# Nanobody design against an ArsR-type helix-turn-helix protein

The target is an HTH ArsR-type domain-containing protein from Candidatus Woesearchaeota, and the sequence used may be just one domain of it. The binder is a 116-residue nanobody (VHH).

Target sequence: MRCKIKGVVHKKIHSNYKKYINKLIFLNIMPEQLSSFRIVFGNTPTVKVLDFLLEHREFDYSLTEIARNADVGWSTLYQFWPGFVKLGLVKKTRNIGRATLYKLDEKNSLVKGLIELDRKVSEVMVEKELSKRSFVKVKH

Starting nanobody: QVQLQESGGGLVQAGGSLRLSCAASGNVGSIDNAGWYRQAPGKEREFVAGIDGGITNYADSVKGRFTISRDNAKNTVYLQMNSLKPEDTAVYYCAADFRGRNEWYWGQGTQVTVSS

Here is the predicted structure of the unmutated complex.
């Protein structure tokens, strides 16, 4: 789960939720699970890339790194990346050698909306998990 | 004004080869990223080949048959197309972004027709 910088509690809750899900996967109780953002909006290539960029807003990445980290084929990324640039969702930040790095353009109104939506989705999912944990404890 | 112009398209028999060129004109910097896309009648435009720095990648349908390359001195991108099939018939577009610009530019397209 993603949180804004000033939301230390949100970042901490996001980390705990991720650890919980990973534990369930490790114990073979639950199959590997999508992030909250991908659960709500789908596990399509465009959503997977947006999810990655929203989770890692502090850093910039090359197209090769974005494809690898979002688990999206490089050819698939190239299919929609020019559209992301045209909409102003992403921007170039710098070049390192021959590589060109990108990140979300947080000045863009669509990106601001995506960030707020991601925060809200994360809050709803945390509330659901906390309710489940409380119910389980009371059940004893 | 930045323009990309494709050339090298045409009619070729199945099994033949073509080399497409994409030349940039205008006051542009170096190419940062480039790619070739194609659109057959009644289909969506699809990615064919791309180059990011020195790293190339290809659509599965063209791997082993097509090669993307670029000449930085000429600000030109190439697509070598070998073992052409009728399914490769499409309008081919080049696309690129340039150093210092935050926009992808597109060519007008060049027709490639592969006869059976």
């Amino acid at each position: 789960m993603r949180c804004k910088i000033k939301g230390v509690v949100h970042k901490k809750i996001h980390s705990n939720y991720k650890k919980y899900i990973n534990k369930l996967i490790f114990l073979n109780i639950m199959p590997e699970q999508l992030s909250s953002f991908r659960i709500v909006f789908g596990n399509t290539p465009t959503v997977k890339v947006l999810d990655f960029l929203l989770e890692h807003r502090e850093f910039d990445y090359s197209l090769t790194e974005i494809a690898r980290n979002a688990d999206v084929g490089w050819s698939t990324l190239y299919q929609f990346w020019p559209g992301f640039v045209k909409l102003g969702l992403v921007k170039k930040t710098r070049n390192i050698g021959r590589a060109t790095l990108y990140k979300l353009d947080e000045k863009n109104s669509l990106v601001k909306g995506l960030i707020e939506l991601d925060r809200k989705v994360s809050e709803v999912m945390v509330e659901k998990e906390l309710s489940k944990r409380s119910f389980v404890k009371v059940k004893h | 004004q930045v323009q990309l112009q494709e050339s090298g398209g045409g009619l070729v028999q199945a099994g033949g080869s073509l080399r497409l060129s994409c030349a940039a004109s205008g006051n542009v910097g170096s190419i940062d990223n480039a790619g070739w896309y194609r659109q057959a009648p009644g289909k969506e435009r699809e990615f064919v080949a791309g180059i990011d720095g020195g790293i190339t990648n290809y659509a599965d349908s063209v791997k082993g048959r097509f090669t993307i390359s670029r000449d930085n001195a000429k600000n030109t991108v190439y697509l070598q197309m070998n073992s052409l099939k009728p399914e490769d018939t499409a309008v081919y577009y080049c696309a690129a972004d340039f150093r210092g610009r935050n926009e992808w530019y597109w060519g007008q397209g060049t027709q490639v027709t592969v006869s059976s």

The site spans helical target residues (L63, T64, W74, S75, Y78, Q79, W81, P82, V85), strand residues (K91, K92, N95, T100, Y102) and loop residues (S62, G97, R98). Numbering is sequential along each chain and follows no antibody scheme.

All structures and binding outcomes here are computed predictions, not measurements. Each mutant is built on and compared with the baseline, the best design up to that point. Mutations always refer to the nanobody.

## 1. D32N, G50D and D52E

D32N in CDR1, with G50D and D52E in CDR2, scores far below the starting design. The mutant has no reliably predicted placement on the target.

In the baseline, D32 forms a salt bridge with target K92, hydrogen-bonds to N95 and rests against T100. G50 and D52 only graze the area around target W74 and Y78. Asparagine removes the salt bridge's negative charge, while D50 adds a charge beside aromatic rings. Either could be costly, but the three mutations cannot be separated. None is kept.

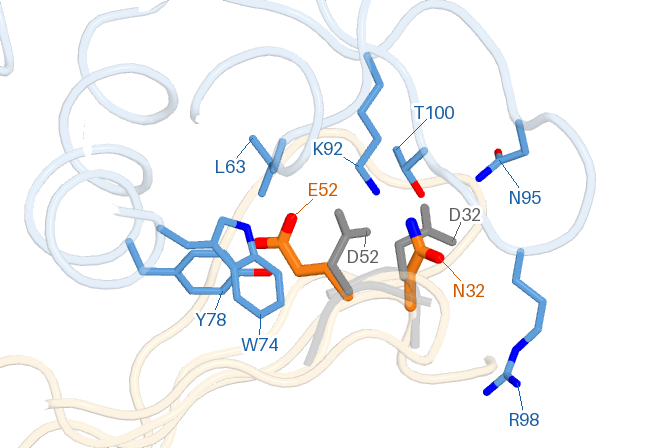
D52E and D32N laid onto the earlier pose near target W74, Y78, K92 and N95, with old side chains in gray, new ones in orange and target residues in blue. Here and below, any dashes link polar atoms that lie close in one sampled model; the text counts only contacts that most of the models share.

## 2. N102Q

The CDR3 mutation N102Q is expected to help, and it becomes part of the baseline.

N102 lies against target K91 and hydrogen-bonds to the backbone of K92. Glutamine keeps both interactions and also presses against K92. Its extra methylene plausibly lets the same amide chemistry cover more of the strand. Elsewhere, a hydrogen bond to target Y102 is lost from binder N33 and gained by W104.

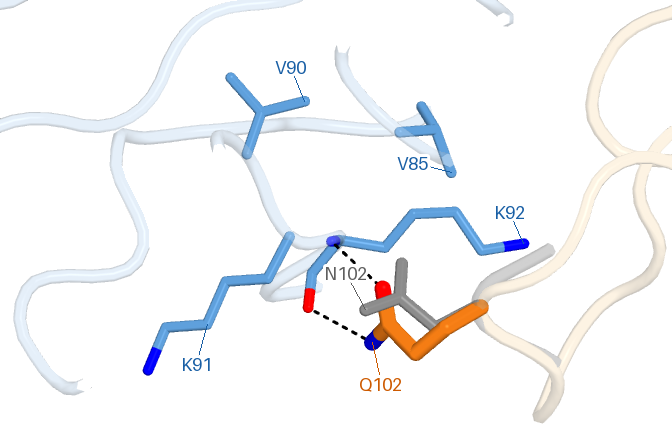
N102Q beside target V85, V90, K91 and K92.

## 3. D52G and R101Y

Pairing D52G in CDR2 with R101Y in CDR3 gives a mutant that ranks far lower, with no dependable binding pose.

In this baseline, D52 hydrogen-bonds to both the side chain and backbone of target T64, which glycine has no side chain to do. R101 bonds to target K92 through its own backbone. Tyrosine could do that in principle, though its ring may alter the loop. Either mutation could be responsible, and both are dropped.

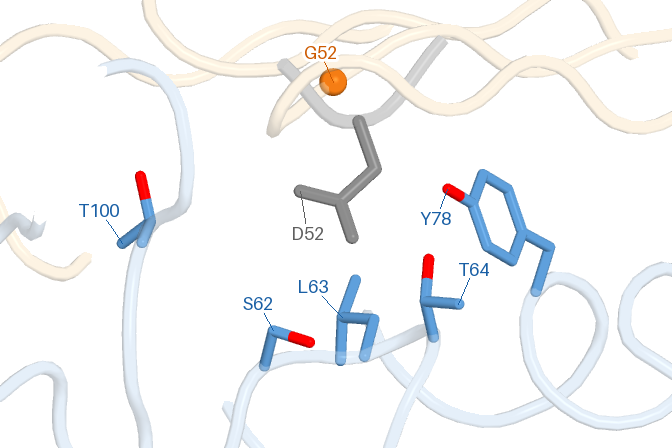
D52G laid onto the earlier pose, near target L63, T64 and Y78.

## 4. N57E and Q102F

With N57E in CDR2 and Q102F in CDR3, the nanobody is expected to be a much weaker binder. Its position on the target becomes uncertain.

N57 sits against target W74, and glutamate would bring a negative charge to that ring. Phenylalanine at 102 lacks the amide that bonds to the backbone of target K92. Both are plausible penalties, and the baseline stays as it is.

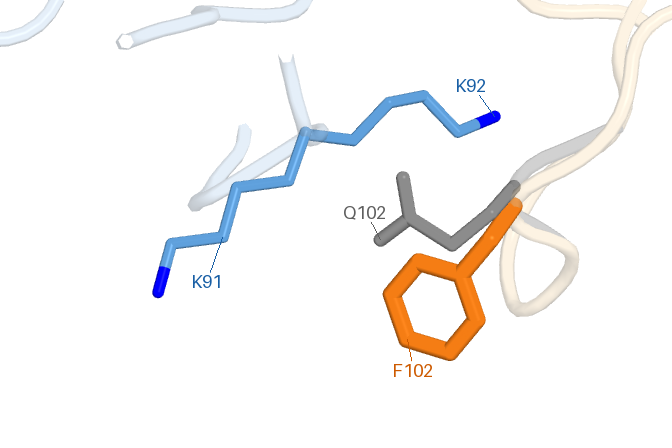
Q102F next to target K91 and K92.

## 5. R101G

On its own, R101G in CDR3 scores far below the baseline and is discarded.

Glycine preserves the backbone hydrogen bond to target K92, so the losses appear elsewhere. Binder D32 lets go of target N95 and T100, and W104 loses its bond to target Y102. One inference is that the arginine side chain helps hold CDR3 and its neighbours in shape, while glycine leaves the loop too flexible.

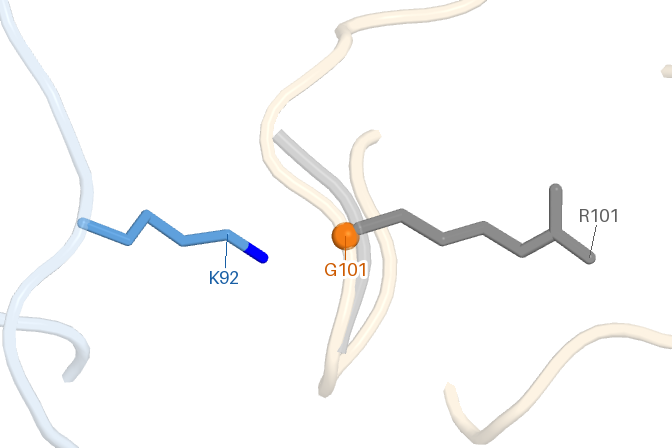
R101G beside target K92.

## 6. D52S and Q102N

D52S in CDR2 together with Q102N in CDR3 is expected to hurt badly. No trustworthy pose emerges, and neither mutation is kept.

Q102N gives up glutamine's added contact with target K92, but it only restores the starting residue, which supports a defined interface. The loss of the pose therefore points to D52S. Serine is shorter than aspartate and uncharged, so it probably cannot reproduce the hydrogen bonds to target T64.

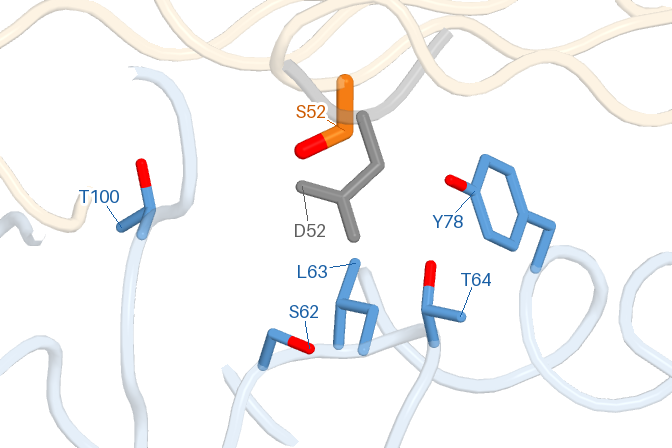
D52S laid onto the earlier pose, near target S62, L63 and T64.

## 7. R99W

The mutant carrying R99W in CDR3 ranks far lower, leaving the baseline unchanged.

Tryptophan touches target N95, as arginine does. However, binder D32 loses its hydrogen bond to N95 and its contact with T100, and binder I55 separates from target T64. The rigid indole may crowd a spot that a flexible arginine can share with D32.

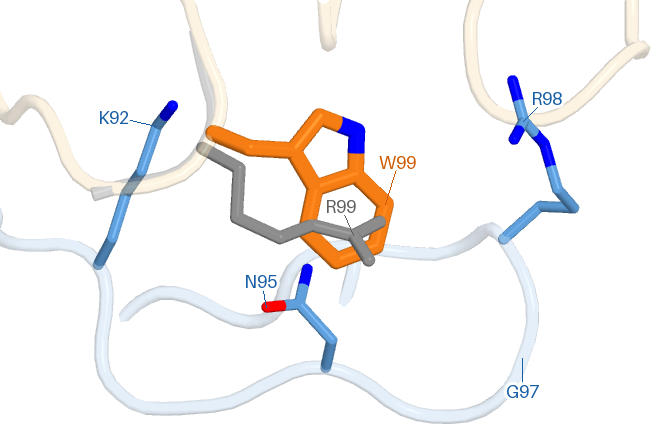
R99W near target K92, N95, G97 and R98.

## 8. Y58F

Y58F in CDR2 scores about level with the baseline and is not carried forward.

Both rings only brush target S75, which suggests that the tyrosine hydroxyl does little at the interface. Binder D52 gains a hydrogen bond to the backbone of target L63, with no clear effect on the ranking.

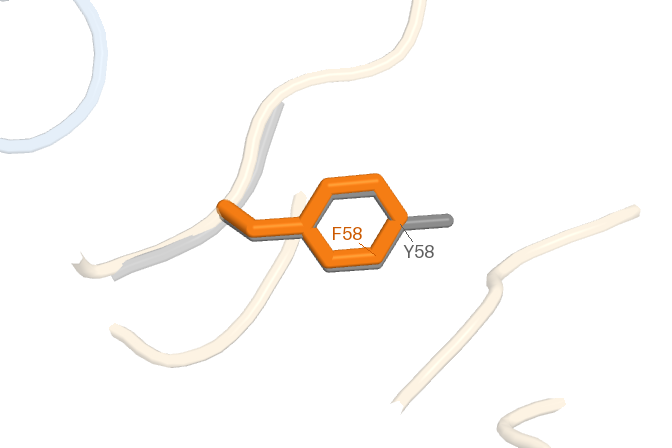
Y58F, with no target residue close enough to be drawn.

## 9. N33H and D52E

Combining N33H in CDR1 with D52E in CDR2 is expected to give a stronger binder. This mutant is the new baseline.

N33 makes only glancing contact with target L63, T100 and Y102, whereas the larger histidine ring settles against them. E52 trades aspartate's bonds to target T64 for a hydrogen bond to Y78, and binder I55 loses contact with T64. Better filling and longer reach may both contribute. D52E also appears in mutant 1, so the poor result there likely depends on the accompanying mutations or the earlier background.

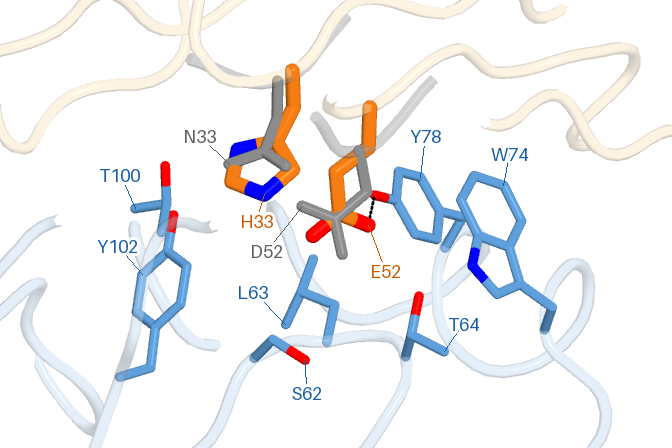
D52E and N33H among target L63, T64, W74, Y78, T100 and Y102.

## 10. G50A and R101N

The pair of G50A in CDR2 and R101N in CDR3 scores below the baseline and is set aside.

G50 skims target W74, while alanine's methyl meets Y78. N101 retains the backbone bond to target K92. Binder F47 gains contact with target Q79, and R99 bonds to the backbone of target R98, yet W104 loses its bond to target Y102. That loss also follows R101G, hinting again at a supporting role for arginine, although G50A may share the blame.

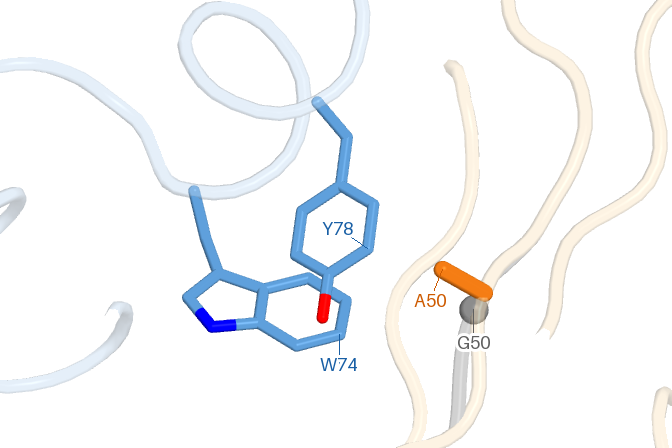
G50A beside target W74 and Y78.

## 11. D97E

Lengthening the CDR3 acid with D97E is expected to hurt, so aspartate stays.

D97 lies against target K92, forms a salt bridge with it and hydrogen-bonds to target Y102. Glutamate still touches K92 and bonds to Y102, now leaning on that ring too, but the salt bridge is gone. Binder H33 gains a bond to target Y102 as W104 loses one, and F47 gains contact with target Q79. The extra methylene seems to carry the charge out of position.

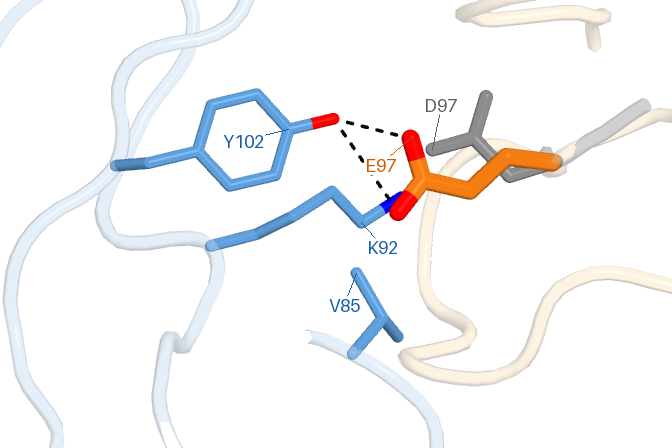
D97E near target V85, K92 and Y102.

## 12. H33N, N57K and Y58G

H33N in CDR1, with N57K and Y58G in CDR2, ranks higher. All three mutations enter the baseline.

Back at position 33, asparagine gives up histidine's snug contacts and hydrogen-bonds to target Y78. K57 lies against target W74 as N57 did, and a long, positively charged side chain may suit that aromatic face. G58, like the tyrosine, hardly reaches target S75.

Around them, the backbone of binder I51 bonds to target Y78, F47 gains contact with target Q79, and E52 bonds to the backbone of target L63. In this design E52 also bonds to target T64 and W74. CDR2 appears to have reseated, though no single mutation can be credited.

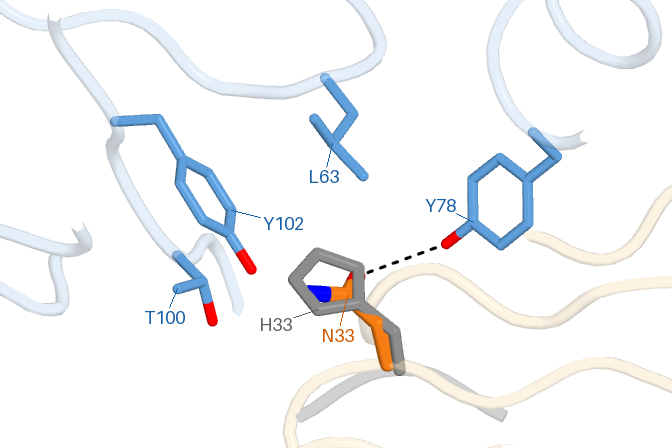
H33N among target L63, Y78, T100 and Y102.

## 13. E52S, G54S and E103G

A mutant with E52S and G54S in CDR2 and E103G in CDR3 is expected to be a far weaker binder. It has no well-defined pose and is not kept.

E52 nestles against target L63, T64 and W74 and hydrogen-bonds to each, a span that serine is unlikely to cover. G54 and E103 only fringe target R98 and V85, respectively. Losing E52 is the likeliest cause, although adding or removing a glycine can also reshape a loop.

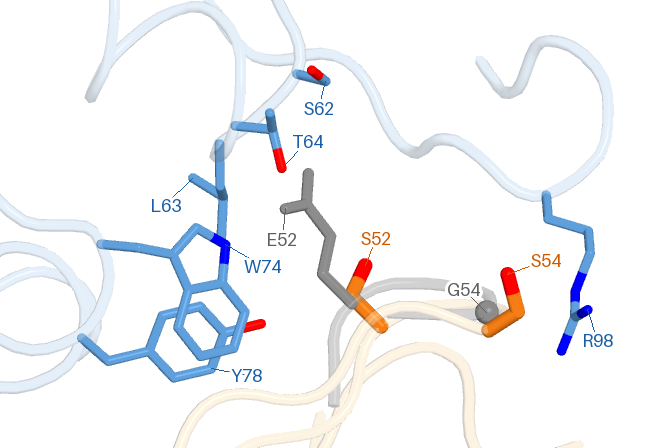
E52S and G54S laid onto the earlier pose, near target L63, T64, W74 and R98.

## 14. G54T, Q102L and E103Q

Together, G54T in CDR2 and Q102L and E103Q in CDR3 score far below the baseline, which stands.

Leucine touches target V85 as well as K91 and K92, but cannot make glutamine's bond to the K92 backbone. T54 has no consistent target contact, and Q103 remains marginal to V85. Binder N33 shifts its bond from target Y78 to Y102, Y37 loses its close fit with Y78, and D32 loses its bond to N95, while I55 regains target T64. Added hydrophobic contact may not repay the missing amide, but Q102L is not tested alone.

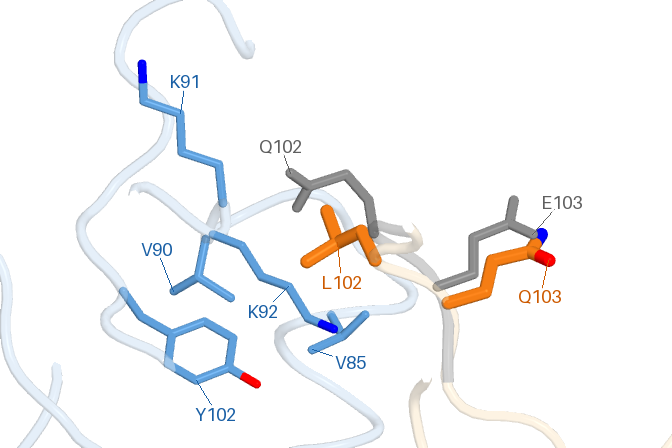
Q102L and E103Q near target V85, K91, K92 and Y102.

## 15. E52S, G54S and D97E

E52S and G54S in CDR2, this time with D97E in CDR3, rank far lower. No reliable pose is predicted, and the mutations are dropped.

The changes put at risk both E52's hold on target L63, T64 and W74 and D97's salt bridge with target K92. D97E alone retains a pose in mutant 11, so suspicion falls mainly on the two serines shared with mutant 13.

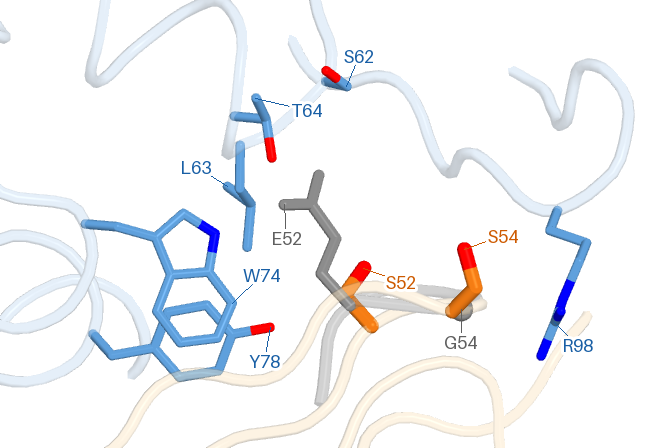
E52S and G54S overlaid on the earlier pose, with target S62, L63, T64, W74, Y78 and R98.

## The resulting design

The best design is mutant 12, which differs from the start by D52E, N57K, Y58G and N102Q. It ranks far higher than the starting nanobody, and its interface is predicted with confidence.

Final sequence: QVQLQESGGGLVQAGGSLRLSCAASGNVGSIDNAGWYRQAPGKEREFVAGIEGGITKGADSVKGRFTISRDNAKNTVYLQMNSLKPEDTAVYYCAADFRGRQEWYWGQGTQVTVSS

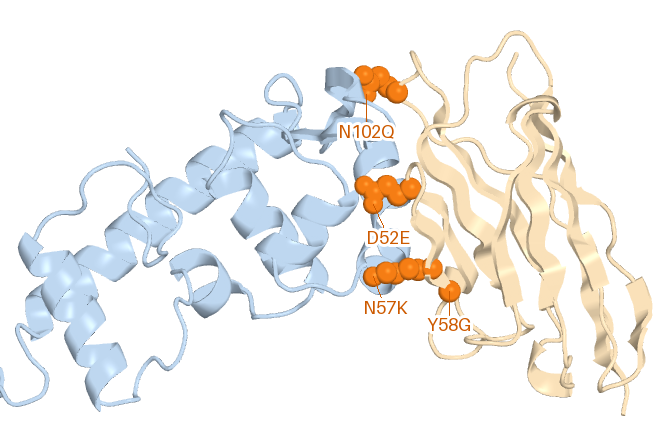
The final complex, with the target in pale blue, the binder in pale orange and side chains that differ from the start as orange spheres.

## What this target wants from a binder

Along the target's strands, the predictions favor polar groups placed precisely around K92. Binder D32 and D97 supply salt bridges, F98 and R101 bond through their backbones, and Q102 bonds to the K92 backbone. Position 97 does better with the shorter acid, and position 102 with the longer amide.

On the helices, the favored design uses aromatic residues. Binder Y37 and F47 meet target Y78, W104 covers Y78, W81, P82 and V85, and W106 rests on P82. These positions are never mutated, so their importance is inferred from contacts alone. The predictions also favor an acid at 52, with glutamate reaching target L63, T64 and W74 in the company of N33, K57 and G58.

The computed results argue against glycine at 101, tryptophan at 99, glutamate at 97 and serine at 52. Glycine at 52, hydrophobic residues at 102 and replacements for D32, G50 or G54 also fare poorly, though only in combination with other mutations.